The target is Receptor-like protein 4 from Ziziphus jujuba.

Target sequence: MSNEPSLWRFATFNFLLYFFLIWLLSSQLIKFQIVADQFLYDDDVSALEKIADDLGWTVDGGFNNETCNVNSSHYVAAINCNCSFENSTRCRINEIDGSLISERLTGIIPVELANLTYLQSLDLAYNELGGIIPAELGNLKFLSEIDLSGNKLTGKIPDTLGNLIPQISEERN

Starting binder sequence: MKIIVFMNEEDALKAALERIDELDGDDYVVEYFTLETEDGEIEVVKVSTDDGDDDKTVYFLYRKEE

Here is the predicted structure of the unmutated complex.
């Protein structure tokens, strides 16, 4: 194999340039994905603000429509969202995972949870929450799992929790 | 306590049995009752421990199949 430095360097240069261009294209695709943000509906944001206040949950910078956006400085890991609305550009809160809340909550279980109409799972276990389980949770037609273990709650489960089981004739996603 | 809702009786009772197995030598208590709704009665299986520790209590909710 003859050493022809100019030919070998030319082929090597084109190969490296090709990988560099692929790397740049990958970076642009990553940036494009970041720019395609998904926004939480305003009525869910408003409900979440009231819920956090009643829970005694303080979040730096508060909540806004970027709360579900993992690329935002306003992202809150304890709030999970279904972002399949409006061609995957809008979100509804479907889960509150209290195990990802770094502080111990000392408030109450708020009635405003019933305003998160797509909520499926509520985990507020191992906090210092007091009071009762509000009957309004029975209004949440998609709610199927509630974990309130390790709190200071009183009273029995409300009869309205029987409403969480859907009617046969209702359409579900 | 924990509350879990099922679409059918079979899945709810299976989960209740799995919960009993998870209680690993604890004296467990199983209670049955109903919740009345506008659309009929909802069955509840409450699995707890004999000492009444609310942290170990799970409610399994389902509609009874005929």
């Amino acid at each position: 194999m003859s050493n022809e430095p100019s030919l070998w360097r030319f082929a090597t240069f084109n190969f490296l340039l090709y990988f560099f261009l692929i790397w740049l294209l990958s970076s642009q695709l990553i940036k494009f994905q970041i720019v395609a943000d998904q926004f939480l509906y305003d009525d869910d944001v408003s409900a979440l603000e009231k819920i956090a206040d009643d829970l005694g949950w303080t979040v730096d910078g508060g909540f806004n429509n970027e709360t579900c956006n993992v690329n935002s400085s306003h992202y809150v890991a304890a709030i999970n969202c279904n972002c399949s609305f409006e061609n995957s550009t809008r979100c509804r809160i479907n889960e509150i995972d209290g195990s990802l809340i770094s502080e111990r909550l000392t408030g109450i279980i708020p009635v405003e949870l019933a305003n998160l109409t797509y909520l499926q799972s509520l985990d507020l276990a191992y906090n210092e929450l007091g009071g009762i389980i509000p009957a309004e949770l029975g209004n949440l037609k998609f709610l199927s799992e509630i974990d309130l273990s390790g709190n200071k709650l009183t009273g029995k489960i409300p009869d309205t929790l029987g409403n969480l089981i859907p009617q046969i004739s209702e359409e579900r996603n | 306590m924990k509350i879990i809702v099922f679409m059918n009786e079979e899945d709810a009772l299976k989960a209740a049995l799995e919960r009993i197995d998870e209680l690993d030598g604890d004296d467990y208590v199983v209670e049955y009752f109903t919740l009345e709704t506008e659309d009929g009665e909802i069955e509840v299986v409450k699995v707890s421990t004999d000492d009444g520790d609310d942290d170990k209590t799970v409610y399994f909710l389902y509609r009874k199949e005929e």

All structures and binding outcomes described here were predicted by computer, not measured.

The first candidate carried the binder replacements K2R, M7I and E41R, and the modelled interface deteriorated sharply. In the starting design, which served as the reference, K2 on the first strand formed a salt bridge with target E145 and lay against target D147. Binder M7 touched target P166, while binder E41 had no consistent partner. The candidate could not be placed reliably on the target, and no single replacement could be blamed.

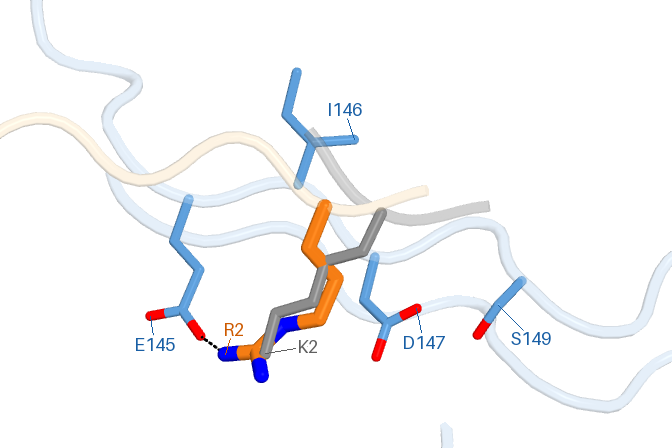
K2R is shown near target E145, I146, D147 and S149, with the old side chain gray, the new one orange and target residues blue. Only one of the repeated predictions is pictured each time, with dashes for its possible hydrogen bonds; the text goes by what most predictions agree on, which may be fewer bonds.

D55E, in a binder loop, left the modelled interface essentially unchanged. D55 had hydrogen-bonded to the backbone of target G150. The longer glutamate rested against target Y126 instead, while binder D54 took over the bond, which may explain the even trade. The reference stayed.

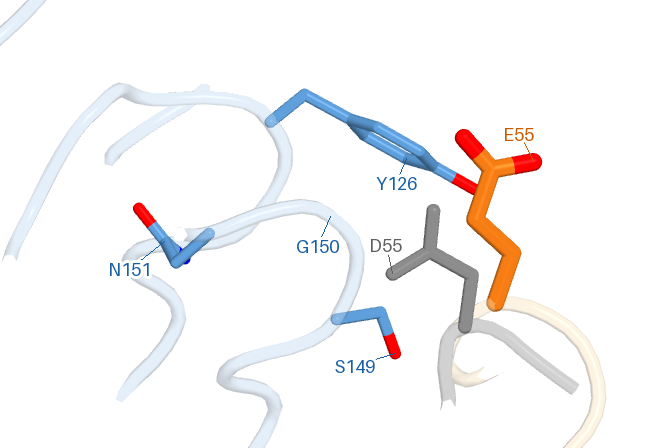
D55E is shown with target Y126, S149, G150 and N151.

With I3M, F33Y and L61F together, the modelled interface deteriorated greatly. Binder I3 had lain against target I146 and paired with its backbone, F33 on the second strand had grazed target I157, and L61 on the fourth had met target L161. No dependable binding arrangement emerged. Reshaping these hydrophobic contacts may have spoiled their fit, though the three effects could not be separated.

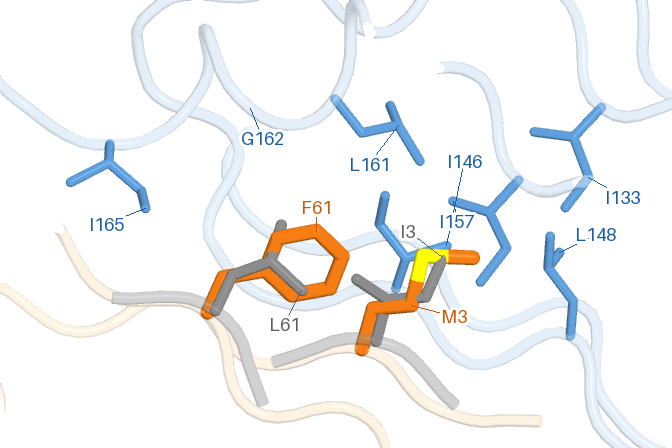
I3M and L61F are shown with target I133, I146, L148, I157, L161, G162 and I165.

Reversing a loop charge with K56D made no appreciable difference to the modelled interface. Neither side chain held a steady contact with the target, which probably explains the tolerance. Binder M1 lost its contact with target L148 at no evident cost, and the starting design remained the reference.

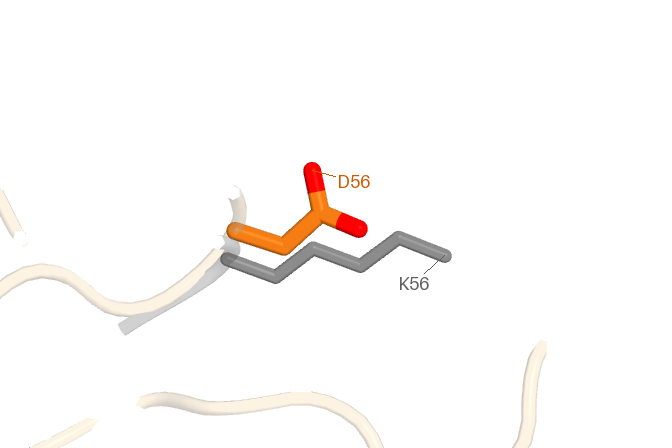
K56D is shown, with no target residue close enough to be drawn.

The next candidate combined L35K and L61K, and its modelled interface deteriorated severely. Binder L35, on the second strand, had rested against target D159 and G162, and L61 against target L161. The candidate had no trustworthy placement. Although lysine might seem a good partner for D159, burying a charge is costly, and either lysine could have incurred that cost.

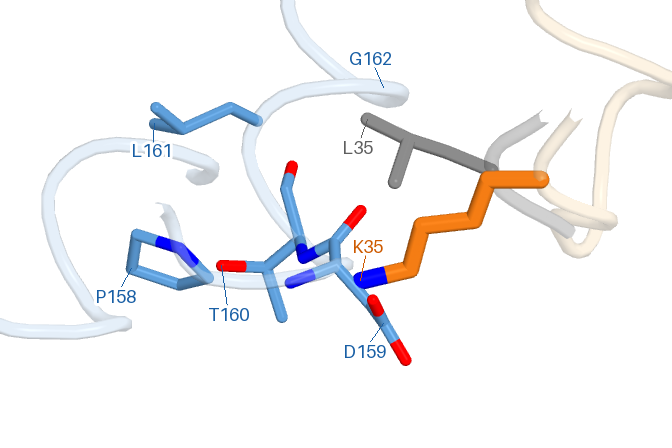
L35K, laid onto the earlier design's pose, is shown with target P158, D159, T160, L161 and G162.

Under L35I alone, the modelled interface held level. Isoleucine met the same target residues, D159 and G162, suggesting that this spot accepted either shape of medium-sized hydrophobic side chain. The reference kept its leucine.

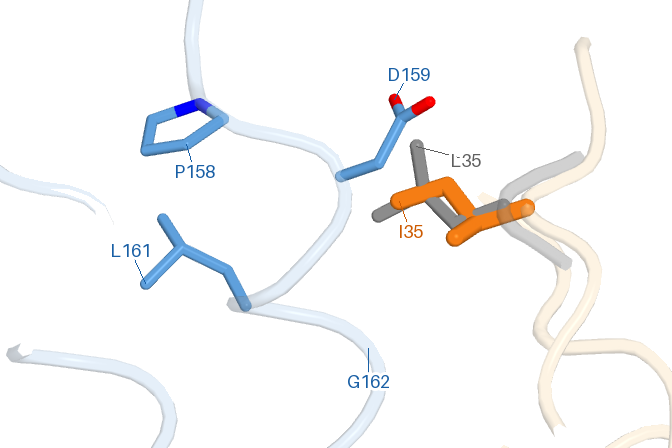
L35I is shown with target P158, D159, L161 and G162.

Pairing D39N with I42A improved the modelled interface greatly. In the loop before the third strand, binder D39 had leaned on target Q167, whereas N39 only brushed target N163 and Q167. On that strand, I42 had touched target G162 and I165, and the smaller alanine kept only G162. Meanwhile, binder T37 gained a hydrogen bond to target N163. Removing charge and bulk may have let this region settle against the target's helix, but neither replacement was tested alone. This candidate became the reference.

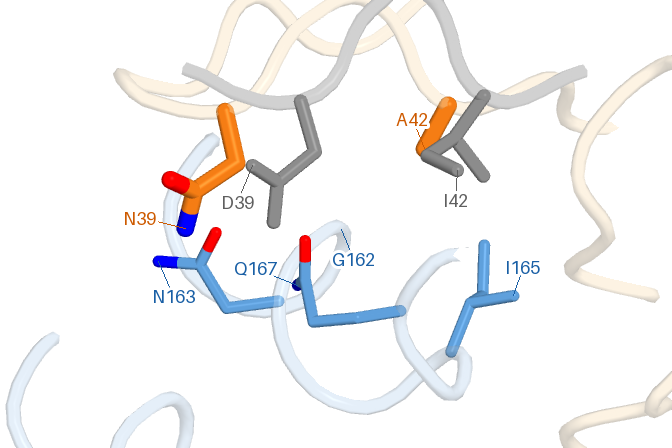
I42A and D39N are shown with target G162, N163, I165 and Q167.

M7I, tried by itself, neither improved nor worsened the modelled interface to any real degree. Both side chains reached target P166 from the loop after the first strand, so either hydrophobic residue appeared adequate. Methionine was retained.

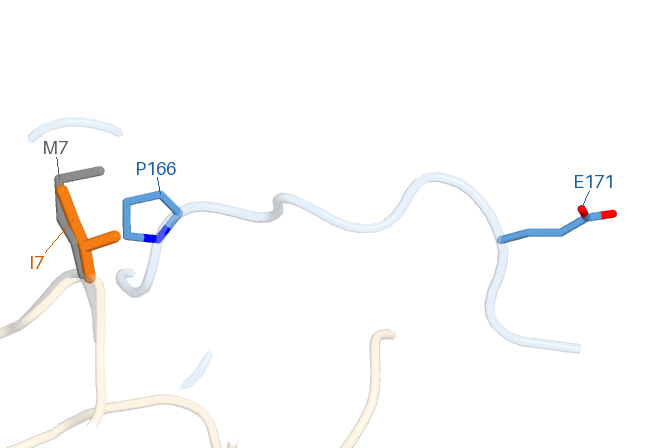
M7I is shown with target P166 and E171.

The modelled interface deteriorated when K2V was combined with Y62F. Binder K2 touched target D147 in this reference, without the earlier salt bridge, and valine preserved that contact. On the fourth strand, tyrosine and phenylalanine at 62 both just skimmed target I165. The contacts therefore did not explain the decline. Losing a positive charge beside an acidic target strand was one possibility, and losing the tyrosine hydroxyl another.

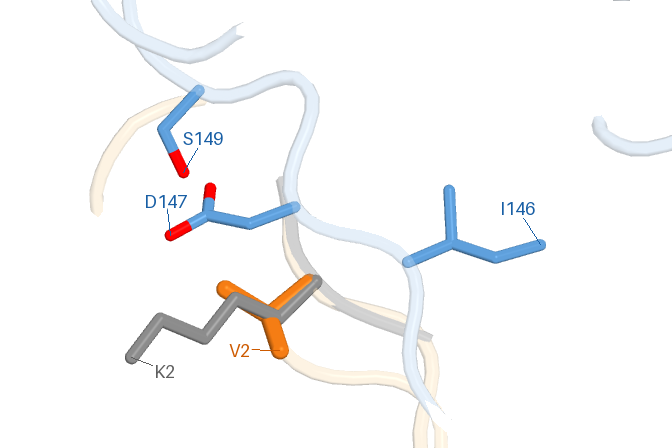
K2V is shown with target I146, D147 and S149.

A candidate bearing M1L, I3G and E36R saw its modelled interface deteriorate drastically. Binder M1 had nestled against target I133 and L148, with backbone hydrogen bonds to L148 and S149. Binder I3 had continued that pairing at target I146, while E36 scarcely reached target D159. The complex could no longer be modelled with confidence. Glycine removes a hydrophobic side chain and tends to destabilize strands, making I3G a plausible but unproven cause.

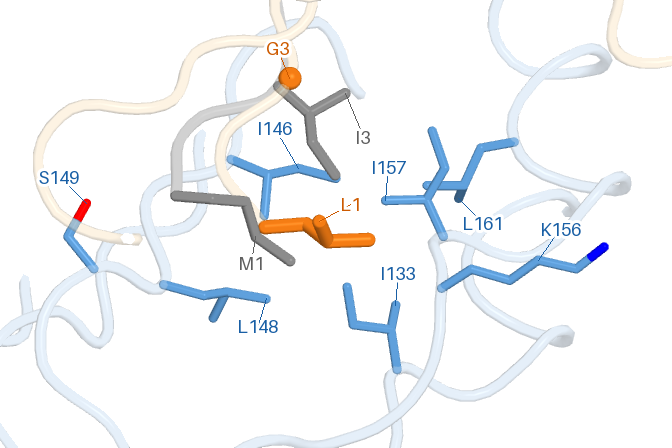
M1L and I3G, laid onto the earlier design's pose, are shown with target I133, I146, L148, S149, K156, I157 and L161.

L61R on its own made the modelled interface deteriorate steeply. The binder's leucine had sat against target L161 and I165, and with arginine no credible arrangement was found. A long, charged side chain probably suited this hydrophobic patch poorly. The earlier candidates containing lysine or phenylalanine here were consistent with a need for both nonpolar character and a leucine-like shape.

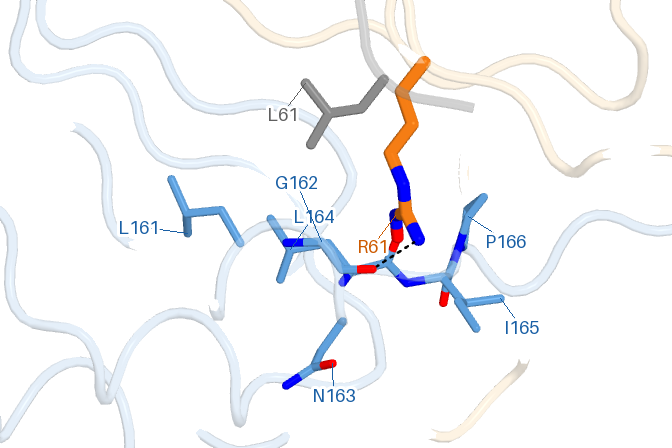
L61R is shown with target L161, G162, N163, L164, I165 and P166.

Together, F6N, E9R and R63Q left the modelled interface much as it was. Binder position 6 remained marginal, grazing target I165 but no longer P166, and position 9, in the helix, had no steady partner either way. In the terminal loop, Q63 kept the arginine's contact with target I165 but lost its hydrogen bond to the target G162 backbone. Binder A42 gained target I165 as M7 lost target P166. These shifts may have been minor or may have cancelled, and none was carried forward.

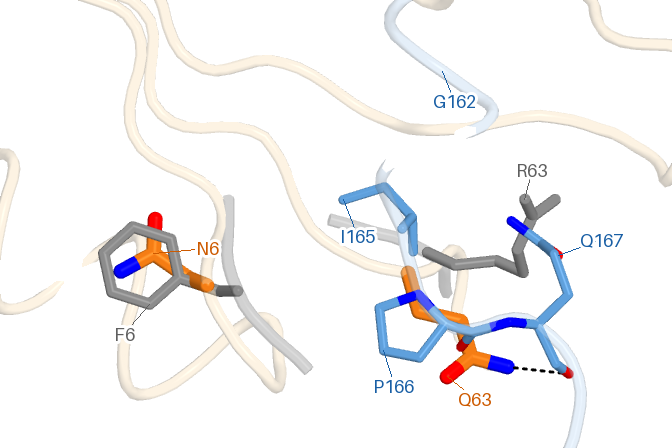
R63Q and F6N are shown with target G162, I165, P166 and Q167.

The combination of F6L, T37S and D55E improved the modelled interface. Binder L6 only brushed target P166. At the end of the second strand, serine kept the threonine's hydrogen bond to target N163 while shedding its close contacts with G162 and N163. Binder E55 lay against target Y126 and G150 in place of the aspartate's hydrogen bond. Elsewhere, binder A42 reached target I165, R63 bonded to the target P166 backbone and touched I168, and L35 lost target G162. Since D55E alone had been neutral in the starting design, the other replacements or their combination may have mattered more. All three entered the new reference.

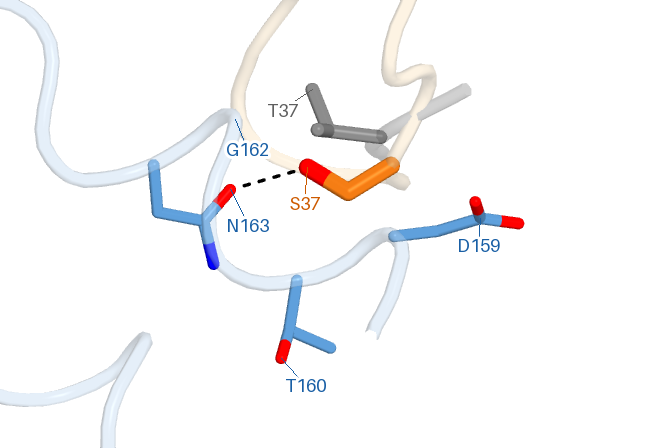
T37S is shown with target D159, T160, G162 and N163.

I4F with L61D caused a major deterioration of the modelled interface. Binder I4, on the first strand, had made only glancing contact with target S144, while L61 had met target L161. The candidate found no reliable seat on the target. Aspartate in a hydrophobic patch seemed the likelier culprit, given the effect of L61R, although the bulky phenylalanine could have contributed.

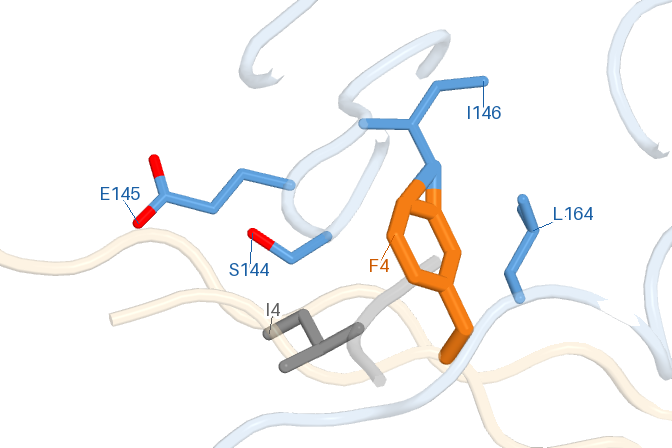
I4F is shown with target S144, E145, I146 and L164.

After the single replacement M1W, the modelled interface deteriorated considerably. The binder's tryptophan kept the backbone bonds to target L148 and S149 and the contact with I133, but its side chain no longer lay against L148. That contact had also vanished harmlessly with K56D, so its loss was an incomplete explanation. The rigid ring may simply have fitted less well than flexible methionine.

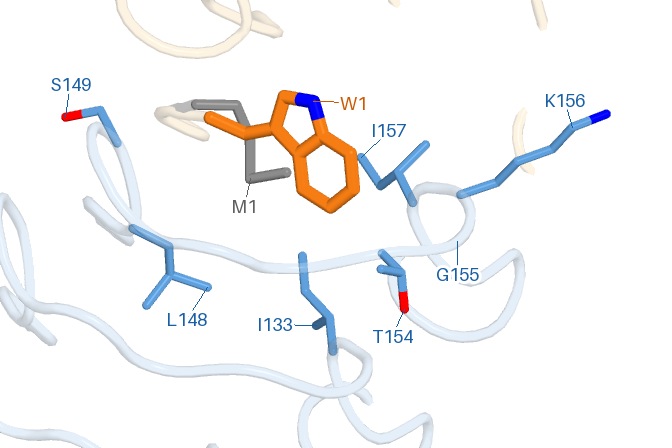
M1W is shown with target I133, L148, S149, T154, G155, K156 and I157.

With E41R alone, the modelled interface improved. On the third strand, glutamate had hardly reached target G162 and I165, whereas R41 formed backbone-to-backbone hydrogen bonds with both. Binder N39 added a similar bond with target Q167, and S37 met target T160, though V5 lost target I165. Because the new bonds involved the main chain, arginine probably helped by repositioning this segment. Its presence in the first candidate showed that its effect could be outweighed by, or depend on, other replacements. This candidate became the reference.

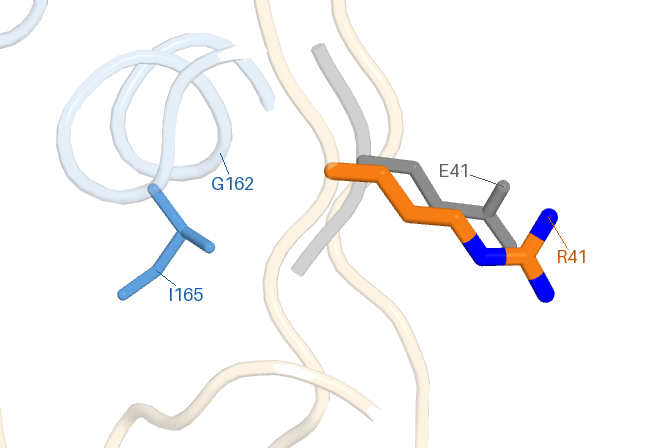
E41R is shown with target G162 and I165.

The best design overall carried F6L, T37S, D39N, E41R, I42A and D55E, and its confidently modelled interface was greatly improved over the start.

Final binder sequence: MKIIVLMNEEDALKAALERIDELDGDDYVVEYFTLESENGRAEVVKVSTDDGDDEKTVYFLYRKEE

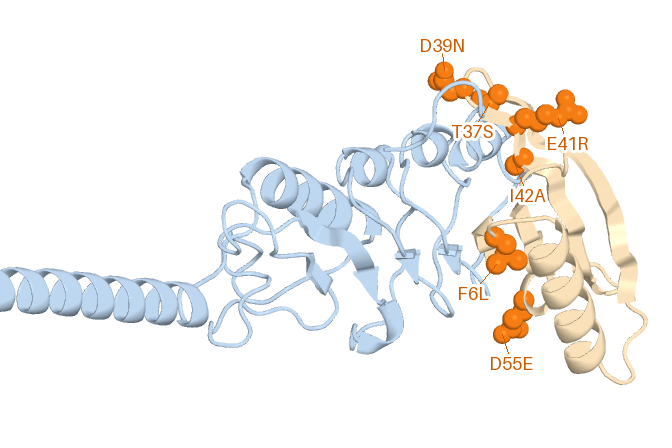
The whole final complex is shown with the target pale blue, the binder pale orange and side chains that differ from the start as orange spheres.

For this target, the predictions favor a binder whose M1, I3 and V5 pair through their backbones with target S144, I146, L148 and S149, while laying nonpolar side chains against target I133, I146, L148, I157 and L164. Lysine at binder position 2, beside target D147, appears worth keeping. The hydrophobic surface around target I157 and L161 is best served by binder Y59, leucine at 61 and a medium-sized aliphatic residue at 35.

Around target G162 to I168, the predictions favor serine at 37, neutral asparagine at 39, arginine at 41 and small alanine at 42, with binder G40 and R63 adding hydrogen bonds. Of these, only R41 showed a benefit in isolation. Binder positions 7, 55 and 56 appear more forgiving. The clearest things to avoid are tryptophan at 1 and arginine at 61. On weaker evidence from combined replacements, the predictions also discourage other charged or aromatic residues at 61, lysine at 35, and glycine or methionine at 3.